# Side-chain substitutions in a minibinder against a GNAT acetyltransferase domain

The surface covered by the binder is one face of a helix, together with the neighbouring strands and loops, on an acetyltransferase (GNAT) domain-containing protein from Hyphomicrobiales. All structures and changes in binding described here come from computation, and none has been checked by experiment.

Target sequence: MTTPKIEPPCPIAAAHDRTPFGCGNPVLDDWLKQRALSSEGRSARTYVLCSGETVIGYYCLATGAEKRVGMPKKIRQGNPDPVPLIIIGRLAVDSRFHGQGLGAALLKDALTRAAAASEIVGARAVLVHAIDDKAVAFYAKAQFVEFPGGSRTMFLPIETLLAAISKE

Starting sequence of the 81-residue minibinder: DDELFQKMLQIVIDYAPFLIRLLEKGYLKNSKEALDAYEKMVESVKKMYKKSKEGNSEEYKSFLKEAQEYLEILKSIIKKQ

The target helix presents charged K108, D109 and R113 toward one end and nonpolar A116, A117, I120 and V121 toward the other, with R45 and Y47 on a nearby strand. The binder's first helix lies along this face, and its second helix meets I120 and V121. Each mutant is compared with the parent sequence, meaning the best design up to that point. All substitutions are in the binder.

1. The first mutant combines L9->I and R21->M in the first helix. L9 rests against target I120, while R21 touches target P8 and forms a salt bridge with D109. The mutant is expected to bind far more weakly than the parent sequence. No reliable bound arrangement emerges. Methionine cannot keep the salt bridge, and isoleucine branches closer to the backbone than leucine, so either could be responsible.

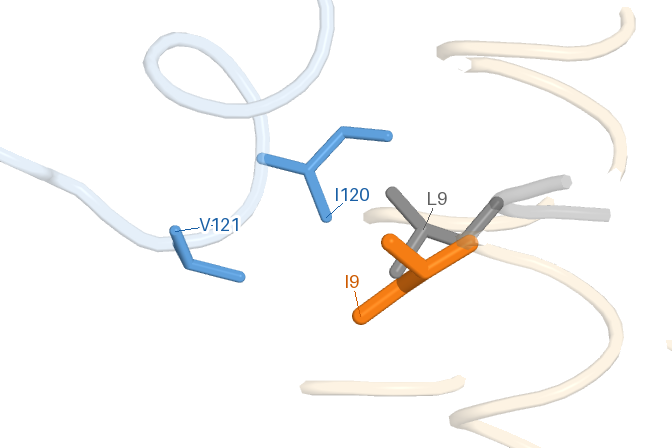
L9->I beside target I120 and V121, with the old side chain gray, the new one orange and target residues blue. Throughout, dashed lines are the polar contacts of just the one model drawn; the text goes by what most predictions agree on, which may be fewer bonds.

2. P17->A replaces a first-helix proline lying against target T112 and R113, and Y27->L alters a loop residue with no lasting target contact. The pair is predicted to improve binding. A17 retains the R113 contact, binder Q6 gains hydrogen bonds to target R45, and binder L9 reaches A117. Alanine restores a backbone hydrogen-bond donor that proline lacks, which may let the helix settle better, although Y27->L could also contribute. Both substitutions enter the parent sequence.

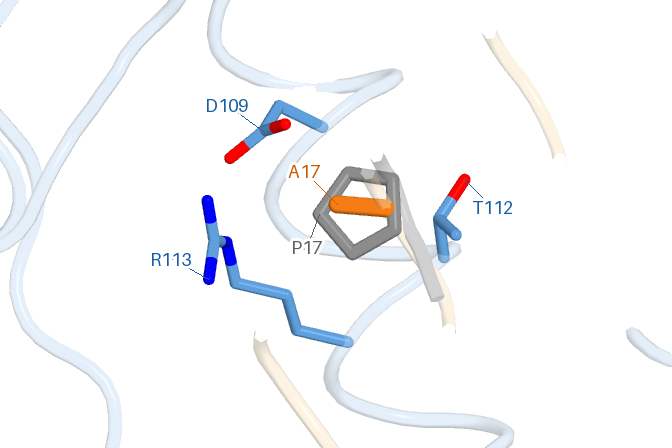
P17->A with target D109, T112 and R113.

3. D14->W changes the first-helix partner in a salt bridge with target R113, and Y49->F changes a second-helix residue covering target I120 and V121. Predicted affinity falls sharply, and the complex cannot be modelled with confidence. Exchanging a charge pair for a bulky ring seems the likelier cause, but the loss of the tyrosine hydroxyl is not tested separately.

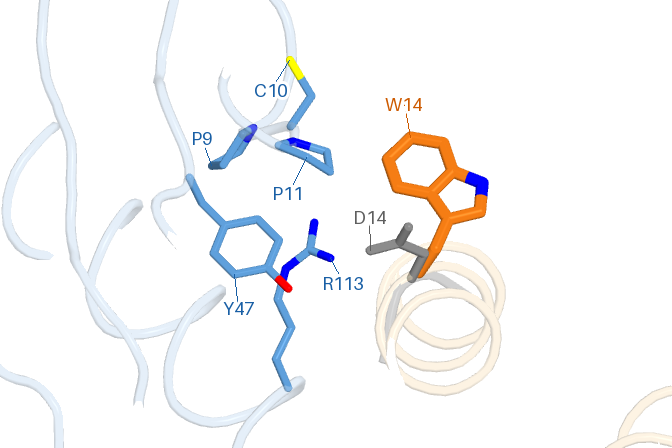
D14->W overlaid on the parent complex, near target P11, Y47 and R113.

4. V12->I enlarges a first-helix residue that grazes target A116 and I120, while Y49->Q replaces the ring over I120 and V121. The computed verdict is a much poorer binder, without a dependable placement on the target. Glutamine probably covers this nonpolar patch badly, and the extra carbon at position 12 may crowd it.

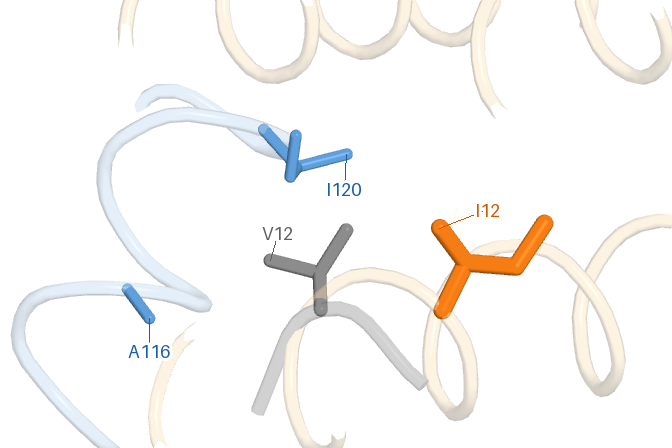
V12->I overlaid on the parent complex, beside target A116 and I120.

5. L9->I is now paired with I13->Y, one helical turn away. L9 contacts target R45, A117 and I120, and I13 sits on target R113 and A117. Much weaker binding is expected, and no convincing complex forms in the model. Tyrosine may be too large for its site, though L9->I, shared with mutant 1, is also suspect.

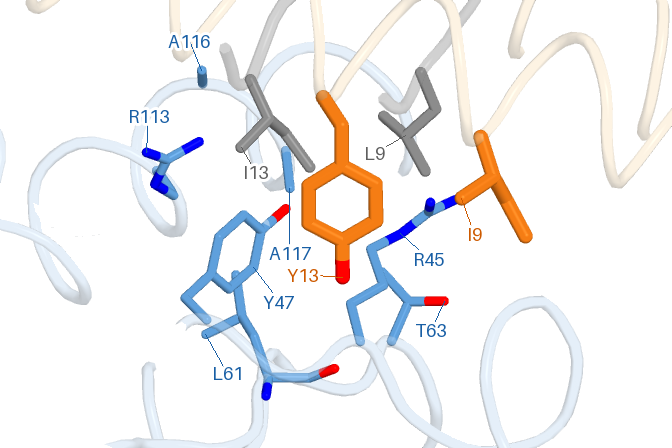
I13->Y and L9->I overlaid on the parent complex, near target R45, Y47, R113 and A117.

6. A16->S and E24->G both lie in the first helix. A16 brushes target T112 and A116, and E24 pairs with target K108 while sitting near the like-charged E168. The combination is predicted to impair binding severely. S16 keeps the faint contacts, but G24 has no steady partner. Binder F5 gains target V121, while Q6 loses a hydrogen bond to R45. The missing salt bridge and glycine's poor helix propensity are plausible causes.

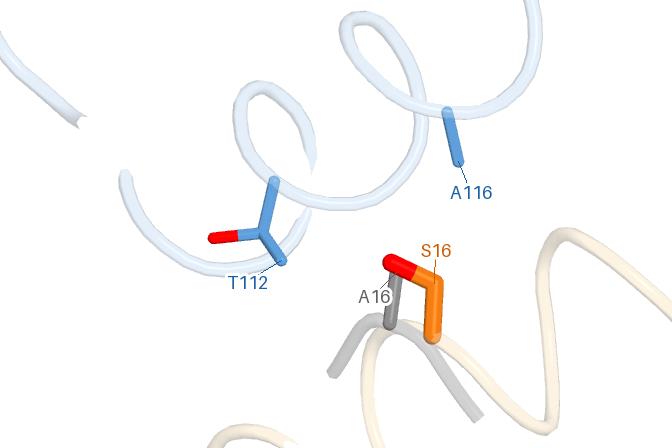
A16->S beside target T112 and A116.

7. D14->L replaces the aspartate paired with target R113, and E43->D shortens a second-helix residue close to target E119. Modelled affinity is greatly diminished, and the binder's position becomes uncertain. Since E43->D preserves its charge, the result points, like mutant 3, toward a need for the acid at position 14.

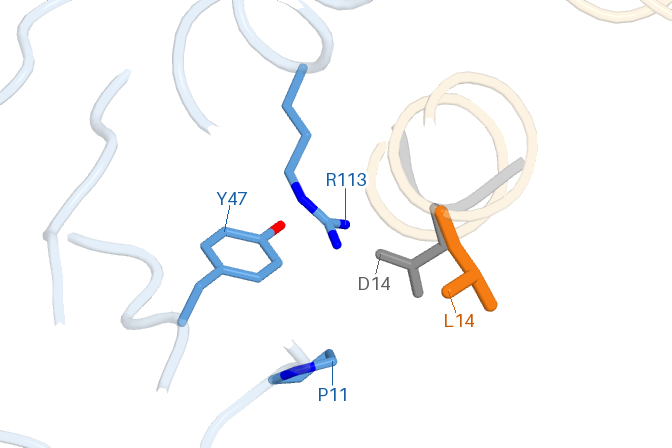
D14->L overlaid on the parent complex, near target P11, Y47 and R113.

8. I13->L reshapes the side chain on target R113 and A117, and E24->I replaces the partner of target K108. This mutant is computed to be a far poorer binder. L13 keeps both contacts and adds a backbone hydrogen bond with R113, whereas I24 makes no lasting contact. Binder Q6 and Q10 lose their hydrogen bonds to target R45, despite new contacts from F5, Q10 and D14. The helix may have shifted, in addition to losing a charge pair.

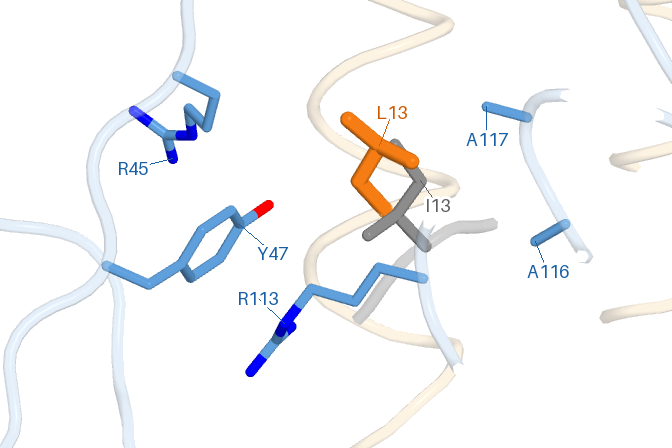
I13->L among target R45, Y47, R113, A116 and A117.

9. I13->E places an acid at the contact with target R113 and A117, while E24->K reverses the charge between target K108 and E168. Binding is expected to be far weaker, and no trustworthy complex is obtained. Although glutamate could pair with arginine, here it would probably be partly buried against A117. The effect of the lysine remains unresolved.

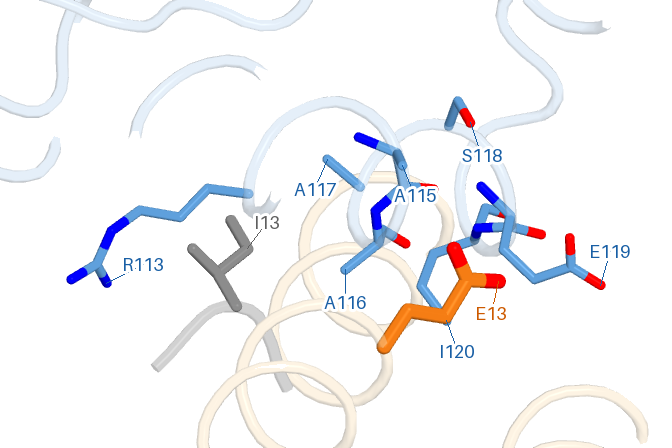
I13->E overlaid on the parent complex, beside target R113, A116, A117 and I120.

10. I13->E, again at target R113 and A117, is combined with V42->A, which trims a second-helix contact with target I120. The prediction is again a severe loss of binding, with no well-defined docking. The shared glutamate is the simplest explanation, although alanine may also leave I120 less covered.

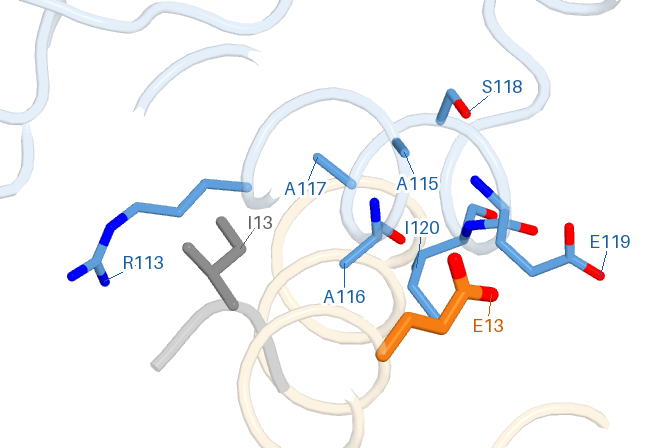
I13->E, from the mutant with V42->A, overlaid on the parent complex near target R113, A117 and I120.

11. A16->K lengthens the residue skimming target T112 and A116, and E43->A removes a negative charge near target E119. Predicted affinity drops steeply, and the binder finds no secure position. Any relief of repulsion is apparently outweighed, perhaps because lysine cannot fit between the closely apposed helices.

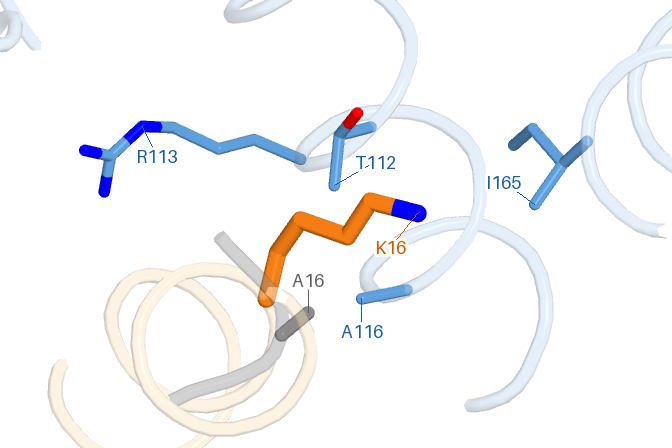
A16->K overlaid on the parent complex, near target T112, R113 and A116.

12. Q6->Y replaces a first-helix residue hydrogen-bonded to target R45, and A16->L adds bulk opposite target T112 and A116. The model indicates a much poorer binder and offers no credible arrangement. Leucine may be too large at position 16, but disruption of the R45 bonds could also explain the result.

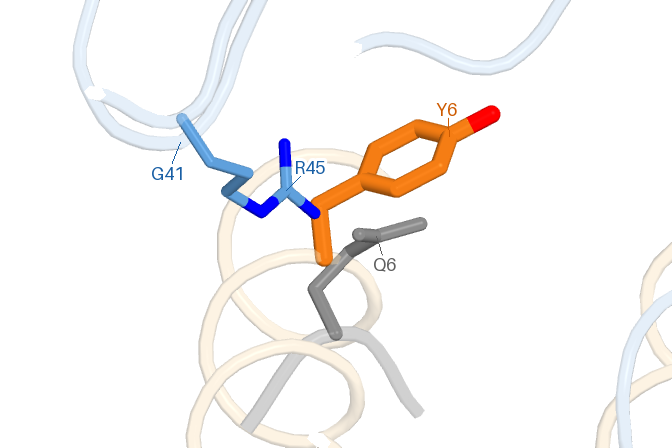
Q6->Y near target G41 and R45.

13. I13->L, at target R113 and A117, is joined by A16->G, which removes the methyl group facing target T112 and A116. Far weaker binding is expected, with no reliable model of the complex. Glycine may loosen the helix, and leucine, as in mutant 8, may fit less well than isoleucine.

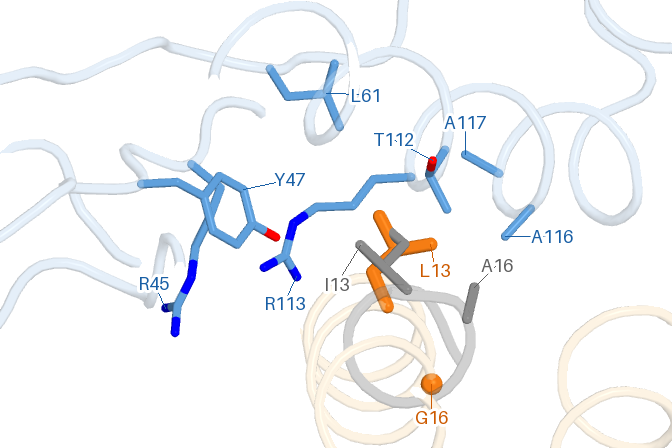
I13->L and A16->G with target T112, R113, A116 and A117.

14. V42->M and K46->L lie in the second helix. Both original residues touch target I120, and K46 also forms a salt bridge with target E119. The pair is predicted to weaken binding greatly, and the bound geometry is left undetermined. The lysine probably suits this spot because it offers both a nonpolar stem and a charged tip, though methionine may also crowd the interface.

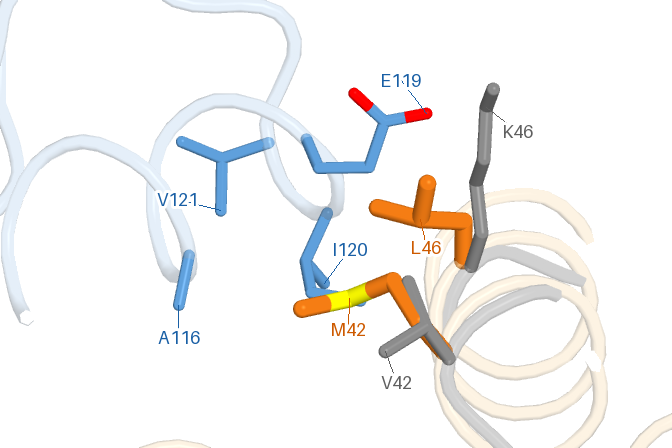
K46->L and V42->M overlaid on the parent complex, beside target A116, E119, I120 and V121.

15. L9->E alters the leucine against target R45, A117 and I120, while K46->A shortens the lysine on target E119 and I120. Computed affinity is much reduced, and no firm placement is found. Burying an acid and removing a salt bridge are both likely to be costly.

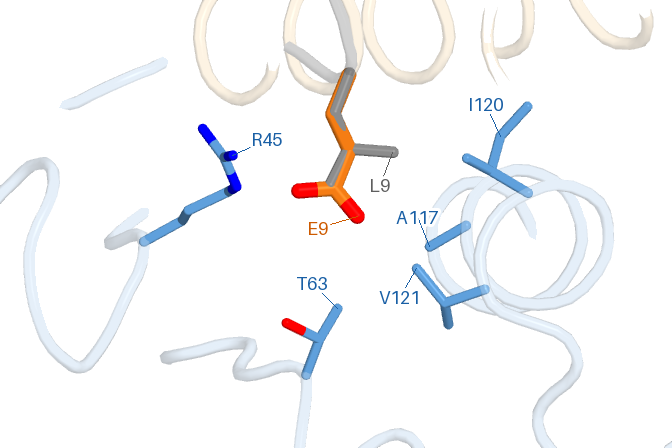
L9->E overlaid on the parent complex, near target R45, A117, I120 and V121.

16. Q10->Y replaces a first-helix glutamine that lies on target R45 and hydrogen-bonds to R45 and Y47. E24->R reverses the charge between target K108 and E168. The computed verdict is an improved binder. Y10 remains against R45 and hydrogen-bonds to the target backbone at G41, R42, S43 and A44. R24 packs and forms a salt bridge with E168, at the price of a like charge near K108. Binder D14 gains a salt bridge to R45 and F5 reaches V121, while Q6 loses its bonds to R45 and I20 leaves T112. The longer reach of tyrosine and the new charge pair may both help, and both substitutions enter the parent sequence.

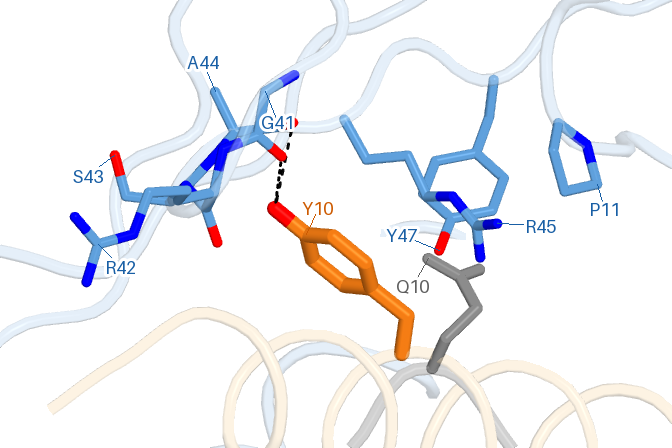
Q10->Y beside target G41, R42, S43, A44 and R45.

17. D2->E changes an N-terminal residue with no steady target contact, and I13->F replaces the isoleucine on target R113, A116 and A117. The mutant is expected to bind far more weakly. E2 stays free, while F13 keeps R113 and A117, leaves A116 and extends to R45 and L61. Binder V12 and V42 gain contacts with A116 and I120, respectively, but Y10 loses its bond to R42. These contacts do not readily explain so large a decline; the ring may strain the fit.

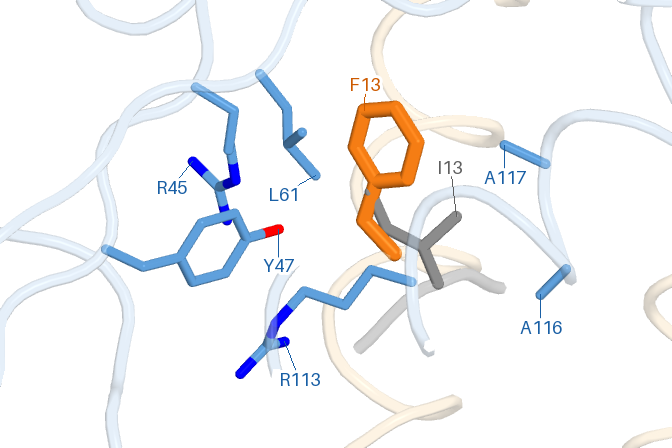
I13->F among target R45, Y47, L61, R113, A116 and A117.

18. D1->E changes another N-terminal residue without a steady partner, and I13->V shortens the side chain on target R113, A116 and A117. Binding is predicted to remain about the same. V13 keeps R113 and A117, and binder Y10 trades its backbone bond with R42 for one with L61. Valine shares isoleucine's branching at the beta carbon, which may be what this site needs. The parent sequence is retained.

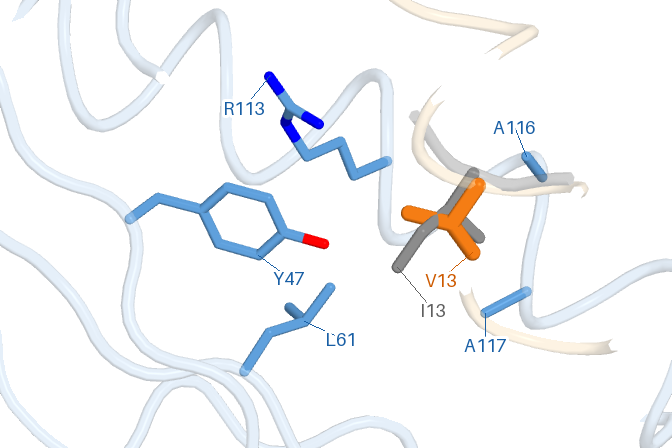
I13->V among target Y47, L61, R113, A116 and A117.

The best design overall is mutant 16, which carries Q10->Y, P17->A, E24->R and Y27->L. It is predicted to bind better than the starting design, through a confidently modelled interface.

Final sequence: DDELFQKMLYIVIDYAAFLIRLLRKGLLKNSKEALDAYEKMVESVKKMYKKSKEGNSEEYKSFLKEAQEYLEILKSIIKKQ

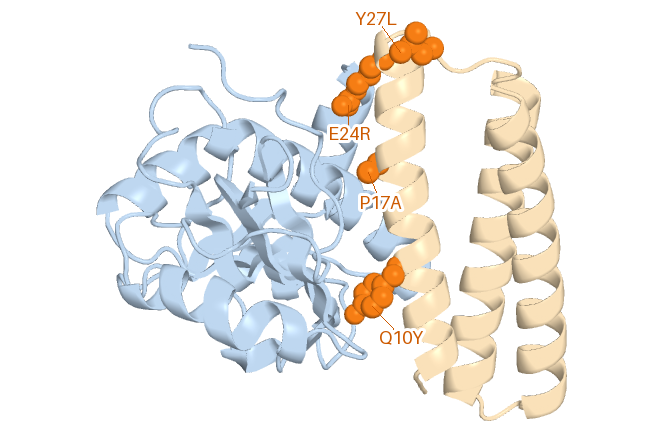
The final complex, with the target pale blue, the binder pale orange and side chains that differ from the start as orange spheres.

Because every mutant carries paired substitutions, preferences at single positions remain inferences. The predictions favor nonpolar cover over target A117, I120 and V121, supplied by binder F5, L9, V12, V45 and Y49. Against target R113 and A117, they favor isoleucine or valine at position 13, and against T112 and R113, alanines at positions 16 and 17. Around this core, they favor tyrosine at 10 reaching the target's G41–A44 backbone, aspartate at 14 between R45 and R113, arginines at 21 and 24 facing D109 and E168, and lysine at 46 beside E119 and I120.

The changes to avoid, on the same predictions, are aromatic residues or leucine at 13, acids at 9 or 13, bulk at 16, glycine within the first helix, and uncharged replacements for the residues that form salt bridges.